# Reshaping a nanobody's interface with AP-4 sigma-1

The target was AP-4 complex subunit sigma-1: MIKFFLMVNKQGQTRLSKYYEHVDINKRTLLETEVIKSCLSRSNEQCSFIEYKDFKLIYRQYAALFIVVGVNDTENEMAIYEFIHNFVEVLDEYFSRVSELDIMFNLDKVHIILDEMVLNGCIVETNRARILAPLLILDKMSES

The starting binder was a 112-residue nanobody: EVQLVESGGGLVQAGGSLRLSCVASGIIIELYMIAWYRQPPGNERDWVATILEDEIKYADSVKGRFTVSRDNAKNTLYLQMNSLEPEDTATYYCWDIDNKIWGQGTLVTVSS

Modelled complex:
């Protein structure tokens, strides 16, 4: 089960966050600070998997962004690693090489993509065409 | 700690040009997401442009007329405004999106 999903830049600023369990806003800030610090401090030689008491972190860097996923201890790390890659490939298909500014200007669309892929912390869709279909319909409806 | 100071505003005739400056202190301006906003008299602040590193996005109303540039040695962001129209009359602000800091603003008046 995915507990949370973060997109973070190299300066440690969160660009998108999604929680699949309730967490107080103050606790979210503390959690994100600790998680981001841990991910950014690691060397390229260290594993992209970090264990905590209550959860595991899987992260991947794509250009200027880190994608960080917190999961329970029963989740398959390699499946999450591939999910992160697939998510970025979906973004690249939609935005034709996604940038940090694309994310910030289109947070609603990025959330739609994420919500097509993950429901209540479970990965429920991996097919890029099916993931993008709602957005393509919305884009077509907004044309004059 | 973080400060943004705009300058370069003034009175200009329609069709004219003006260059605004935003000098940053307390940050390295290249590393942060910085925007230009404007507030026409009696109206809300409108987005003009945003820069991050080498990527810039512009509002449709200013595309082709306004250009953002940066001088990293002076820690300064510029807004070159060409083909100015009376509708461009506003107080212009730079905004550090990440630190949530506004500059004081600089007034631009475009006369017909």
């Amino acid at each position: 089960m995915i507990k949370f999903f973060l997109m973070v830049n190299k300066q440690g600023q969160t660009r998108l966050s999604k929680y699949y369990e309730h967490v107080d806003i103050n606790k979210r800030t503390l959690l994100e600070t600790e998680v981001i610090k841990s991910c950014l401090s690691r060397s390229n030689e260290q594993c992209s998997f970090i264990e905590y008491k209550d959860f595991k972190l899987i992260y991947r860097q794509y250009a200027a962004l880190f994608i960080v996923v917190g999961v329970n201890d029963t989740e398959n790390e390699m499946a999450i690693y591939e999910f992160i890659h697939n998510f970025v490939e979906v973004l690249d298909e939609y935005f034709s090489r996604v940038s940090e500014l694309d994310i910030m200007f289109n947070l609603d669309k990025v959330h739609i993509i994420l919500d097509e892929m993950v429901l209540n912390g479970c990965i429920v869709e991996t097919n890029r065409a099916r993931i993008l279909a709602p957005l393509l319909i919305l884009d077509k409806m907004s044309e004059s | 700690e973080v400060q943004l100071v705009e300058s370069g505003g003034g009175l200009v005739q329609a069709g004219g040009s003006l260059r605004l400056s935003c000098v940053a202190s307390g940050i390295i301006i290249e590393l942060y997401m910085i925007a230009w906003y404007r507030q026409p008299p009696g109206n809300e602040r409108d987005w003009v442009a945003t820069i991050l590193e080498d990527e810039i996005k512009y509002a449709d109303s200013v595309k082709g007329r306004f250009t953002v540039s940066r001088d990293n040695a002076k820690n300064t962001l510029y807004l070159q405004m060409n083909s100015l129209e009376p509708e461009d009359t506003a107080t212009y602000y730079c905004w550090d999106i990440d630190n949530k800091i506004w500059g004081q603003g600089t007034l631009v008046t475009v006369s017909s």

The site combined a helical stretch of the target, where hydrophobic L101, M104 and F105 sat among acidic E100 and D102, with a polar patch around Q11, Q13 and R15. The nanobody covered the helix with CDR1 residue M33, framework W47 and CDR2 residues T50, L52, E55 and K57, while D98 in CDR3 reached the polar patch.

All structures and binding effects described here were computed, not measured. Residues are numbered sequentially along each chain, without an antibody scheme.

## 1. Positions 31 and 33

The thing to know about L to D at position 31 with M to F at position 33 is that the pair weakened the predicted interaction. In CDR1, L31 had only grazed target Q11, whereas M33 had rested on L101 and M104. A rigid ring may have fitted there less well than methionine, but the variant had no reliable pose to show it.

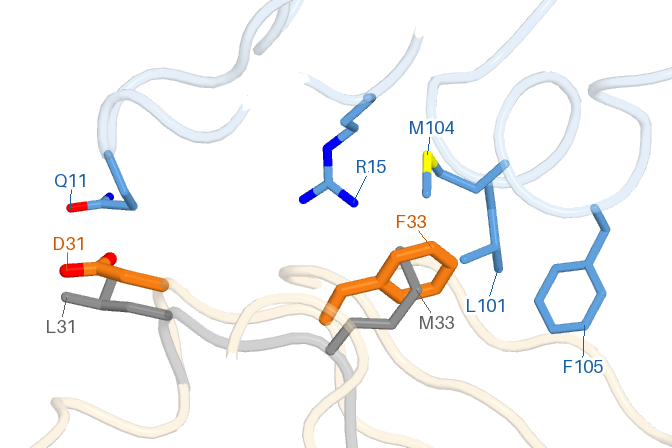
L to D at position 31 and M to F at position 33 near Q11, L101 and M104, with old side chains gray, new ones orange and target residues blue. The close-ups each come from a single predicted structure, whose polar contacts are dashed; a bond that most other predictions lack is treated as absent in the text.

## 2. Positions 32 and 50

For the variant with Y to F at position 32 and T to I at position 50, predicted affinity decreased. Y32 in CDR1 had brushed target Q13, and T50 in CDR2 had leaned on F105. Both mutations removed a hydroxyl, but the complex was too uncertain to say whether either loss mattered.

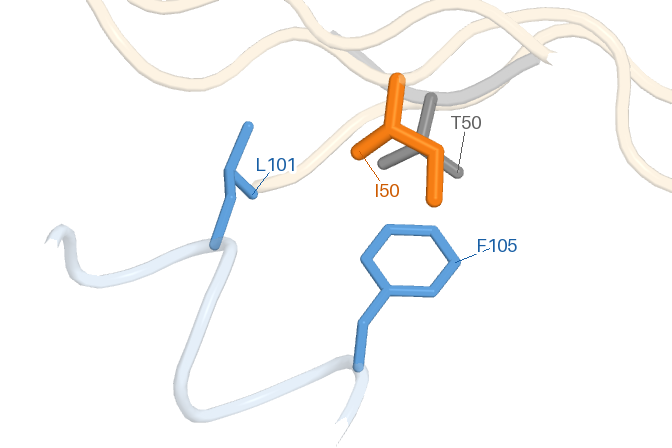
T to I at position 50, beside target L101 and F105.

## 3. Positions 55 and 98

Under E to D at position 55 and D to N at position 98, computed affinity moved downward. Binder E55 had hydrogen-bonded to target S99 and touched L101, close to the like-charged D102, while binder D98 had lain against Q13 and formed a salt bridge with R15. No dependable pose emerged, but the pair plausibly kept a repulsion while giving up an attraction.

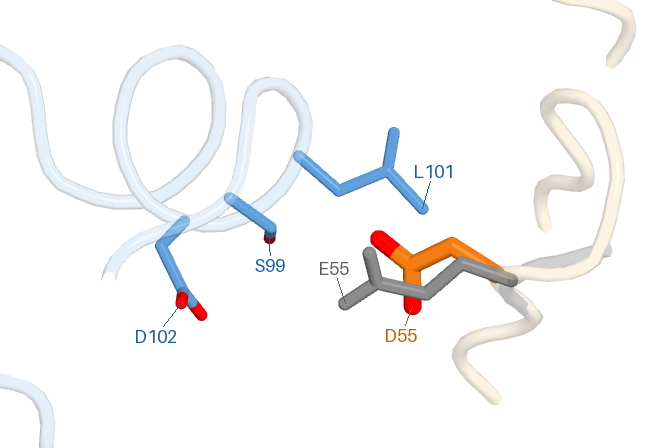
E to D at position 55, overlaid on the earlier pose near target S99, L101 and D102.

## 4. Positions 56 and 98

With I to Y at position 56 and D to Y at position 98, the binder was expected to bind less avidly. I56 in CDR2 had scarcely reached target L101, and replacing D98 removed the charge that paired with target R15. Neither tyrosine could be placed with confidence, so the cause stayed open.

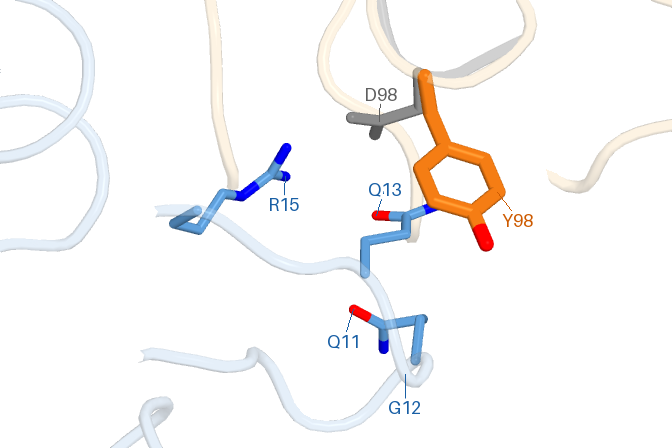
D to Y at position 98, overlaid on the earlier pose near target Q11, Q13 and R15.

## 5. Positions 55 and 98

The model's output for E to L at position 55 with D to S at position 98 was impaired binding. Leucine could not reproduce the glutamate's hydrogen bond to target S99, nor serine the salt bridge to R15. That explanation rested on chemistry alone, since the new geometry was uncertain.

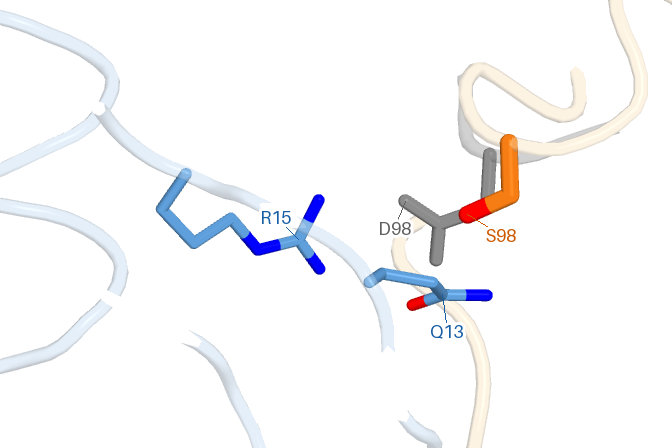
D to S at position 98, overlaid on the earlier pose near target Q13 and R15.

## 6. Positions 31 and 32

Combining L to I at position 31 with Y to D at position 32 weakened the predicted interaction. The original CDR1 residues had only skimmed target Q11 and Q13, and the variant lacked a trustworthy pose, so contacts did not explain the loss. The starting sequence remained the working design.

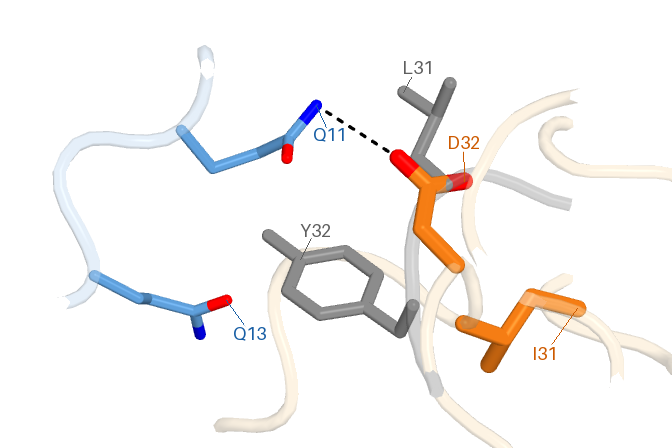
L to I at position 31 and Y to D at position 32, near target Q11 and Q13.

## 7. Positions 31 and 97

For the variant with L to S at position 31 and I to D at position 97, predicted affinity increased. S31 made a backbone hydrogen bond to target Q11, which leucine had merely brushed. Position 97 in CDR3 held no steady contact before or after, while binder E55 and K57 gained packing on target S99 and D102, respectively. Replacing two little-used hydrophobic side chains may have helped the loops settle. Both mutations entered the working design.

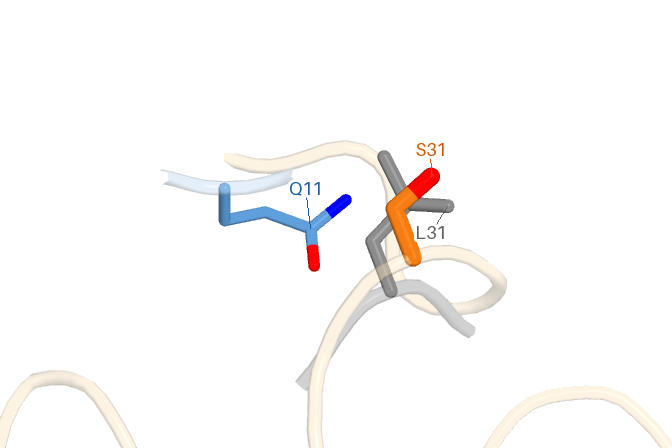
L to S at position 31, beside target Q11.

## 8. Positions 55 and 98

Under E to R at position 55 and D to Y at position 98, computed affinity moved sharply upward. E55 had lain against target S99 and L101. R55 kept the L101 contact, formed a salt bridge with D102 and hydrogen-bonded to the backbone of target S96 and R97, despite the latter's positive charge. Y98 exchanged the Q13 packing and R15 salt bridge for packing on target Q11 and E100, with a hydrogen bond to E100. Binder M33 also reached E100, and binder D97 gained a backbone hydrogen bond to Q13.

Removing two acids near an acidic helix probably helped. Y98 had also appeared in the unsuccessful fourth variant, so the accompanying residues evidently mattered. Both mutations were carried forward.

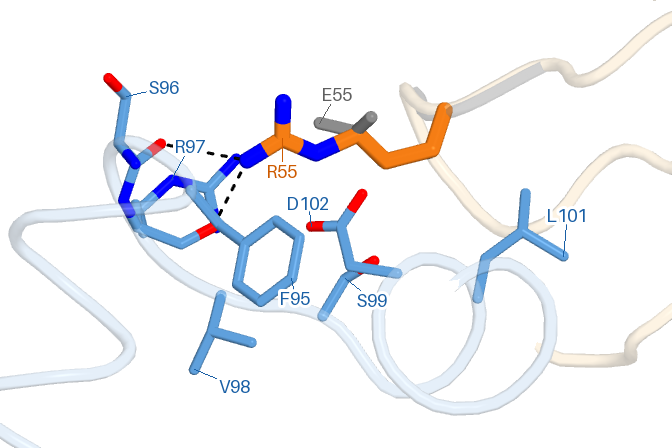
E to R at position 55, with the old binder overlaid on the new pose, near target S96, R97, L101 and D102.

## 9. Positions 51 and 98

With I to L at position 51 and Y to L at position 98, the binder was expected to bind far less avidly. I51 in CDR2 had made no lasting target contact, whereas leucine at 98 could not supply the tyrosine's hydrogen bond to target E100. That seemed the likelier cause, though no reliable pose supported it.

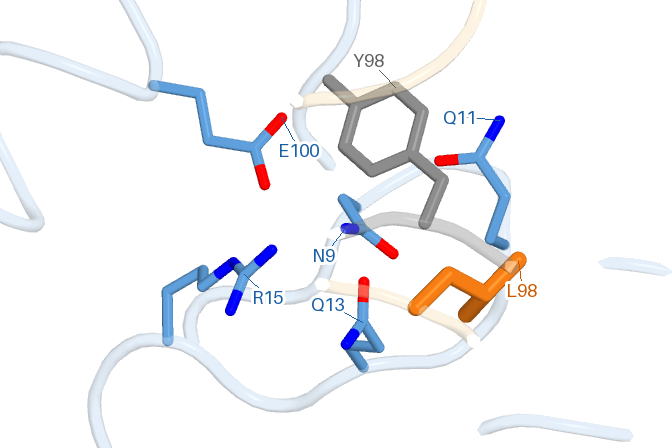
Y to L at position 98, near target Q11, Q13 and E100.

## 10. Positions 50 and 98

The model's output for T to I at position 50 with Y to K at position 98 was severely impaired binding. T50 had been touching target L101 and F105, and Y98 had engaged Q11 and E100. Lysine might have paired with E100, but it lacked the ring and risked repulsion from target R15. The new arrangement remained unresolved.

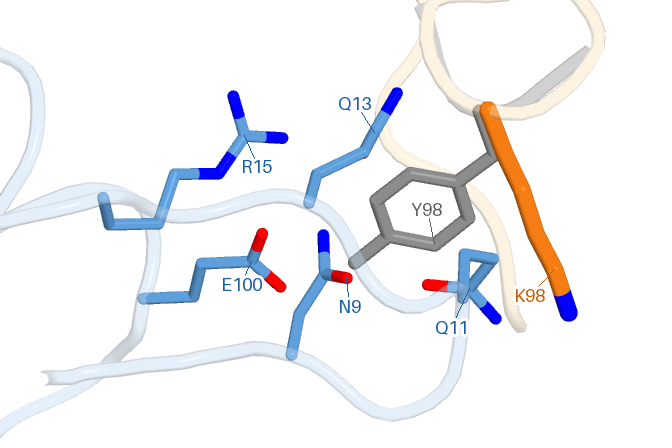
Y to K at position 98, overlaid on the earlier pose near target Q11, R15 and E100.

## 11. Positions 98 and 100

The thing to know about Y to D at position 98 with K to T at position 100 is that the pair greatly weakened the predicted interaction. D98 recovered the salt bridge to target R15, hydrogen-bonded to N9 and still touched Q11, but it set a negative charge near target E100, formerly a hydrogen-bond partner. In CDR3, T100 lost the lysine's glancing contact with target Q13, and D97 lost its hydrogen bond there. These costs apparently outweighed the gains, which included binder Y32 settling against Q11.

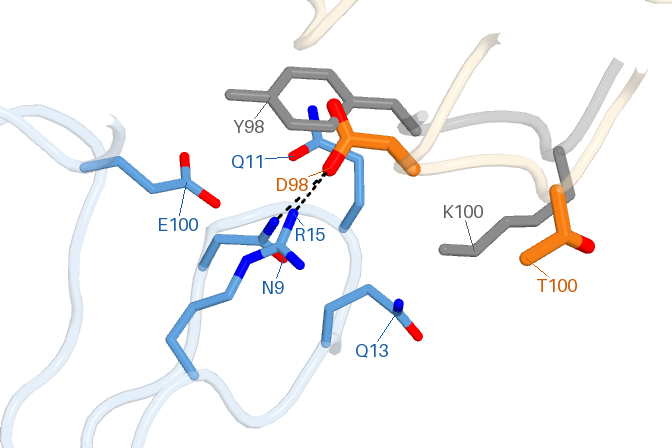
Y to D at position 98 and K to T at position 100, near target N9, Q13, R15 and E100.

## 12. Positions 33 and 50

For the variant with M to F at position 33 and T to V at position 50, predicted affinity decreased steeply. M33 had spanned target E100, L101 and M104, with T50 against L101 and F105. No credible pose resulted. This second loss with F33 suggested a preference for flexible methionine, although neither variant isolated that mutation.

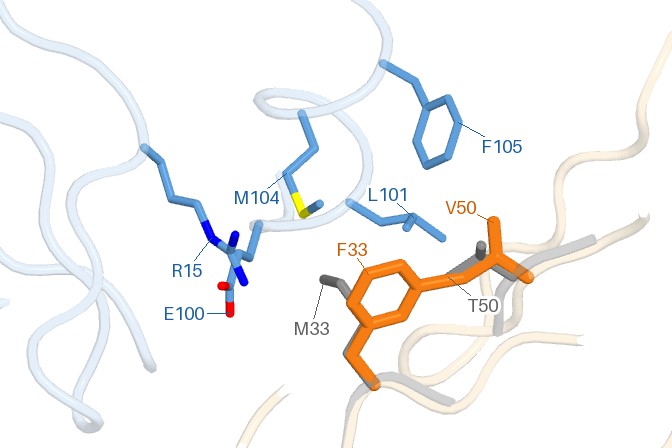
M to F at position 33 and T to V at position 50, overlaid on the earlier pose near target L101, M104 and F105.

## 13. Positions 50 and 57

Under T to Y at position 50 and K to V at position 57, computed affinity moved upward. Both new CDR2 residues packed against target L101 and F105, as their predecessors had, and binder R55 gained contact with S99. The salt bridge from K57 to target D102 disappeared, perhaps at little cost because R55 already paired with that acid. The ring and valine together probably suited the hydrophobic patch better, and both joined the working design.

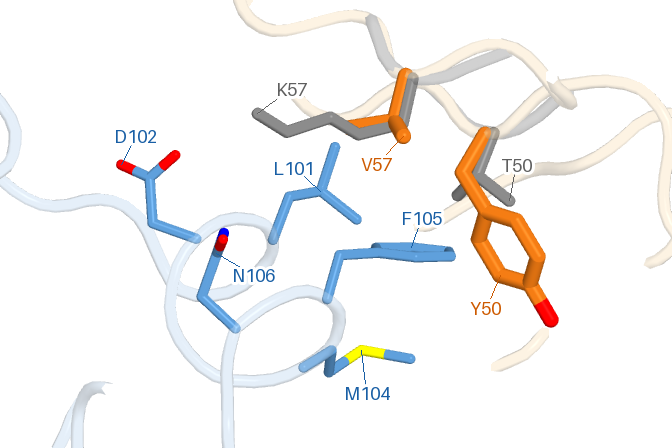
T to Y at position 50 and K to V at position 57, near target L101, D102 and F105.

## 14. Positions 51 and 57

With I to F at position 51 and V to R at position 57, the binder was expected to bind much less avidly. I51 had only grazed target L101, while V57 had sat against L101 and F105. Lysine had been accommodated at 57 earlier, so bulk at either position seemed a likelier problem than charge, but the pose was too uncertain to tell.

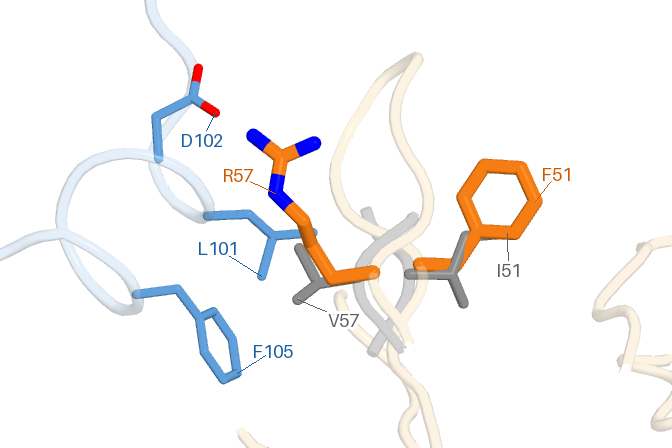
I to F at position 51 and V to R at position 57, overlaid on the earlier pose near target L101, D102 and F105.

## 15. Positions 33 and 51

The model's output for M to V at position 33 with I to Q at position 51 was strongly impaired binding, with no dependable pose. Valine may have been too short to cover target E100, L101 and M104 as methionine had. Alternatively, polar glutamine may have unsettled CDR2, since I51 had offered the target little directly.

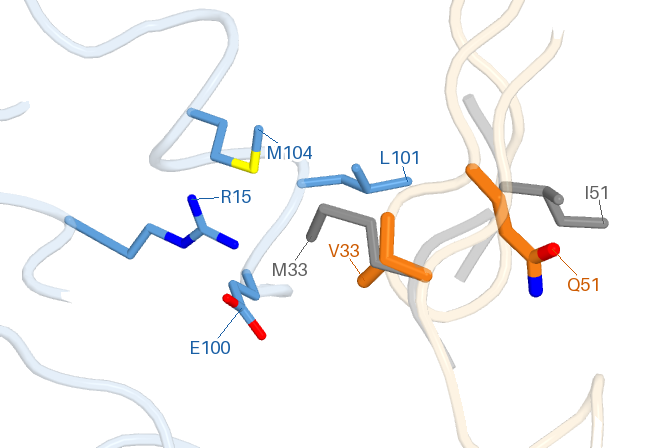
M to V at position 33 and I to Q at position 51, overlaid on the earlier pose near target E100, L101 and M104.

## 16. Positions 98 and 100

Pairing Y to S at position 98 with K to R at position 100 greatly weakened the predicted interaction. Y98 had packed against target Q11 and E100 and hydrogen-bonded to Q13 and E100, whereas S98 hardly reached Q11. R100, like the lysine, only skimmed Q13. Binder Y50 gained contact with target M104, but R55 lost S99 and D97 lost its hydrogen bond to Q13. The missing tyrosine was the most plausible cause.

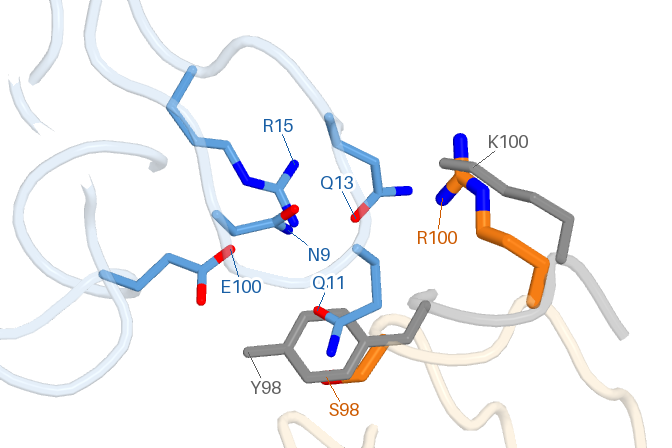
Y to S at position 98 and K to R at position 100, near target Q11, Q13 and E100.

## What this target wants from a binder

Variant 13 was the best design overall, with far better predicted binding than the start. It carried S31, Y50, R55, V57, D97 and Y98: EVQLVESGGGLVQAGGSLRLSCVASGIIIESYMIAWYRQPPGNERDWVAYILEDRIVYADSVKGRFTVSRDNAKNTLYLQMNSLEPEDTATYYCWDDYNKIWGQGTLVTVSS

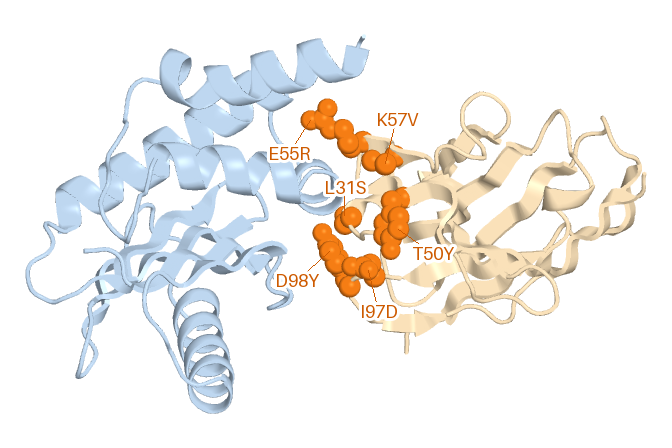
The final complex, with the target pale blue, the binder pale orange and side chains that differ from the start as orange spheres.

The predictions favored a hydrophobic cover over target L101, M104 and F105, built from flexible M33, aromatic W47 and Y50, and aliphatic L52 and V57. At its edge, they favored arginine at binder position 55, reaching target D102 and the R97 backbone. In CDR3, they favored tyrosine at 98 to span target Q11, Q13 and E100, alongside D97, which in the final complex made a backbone hydrogen bond to Q13 and a salt bridge with R15. A small polar residue suited binder position 31.

They disfavored variants that replaced M33 or I51, or removed Y98 once it was established, and they suggested keeping acids away from target E100 and D102. Every mutation came paired with another, so these preferences are best read as a combination.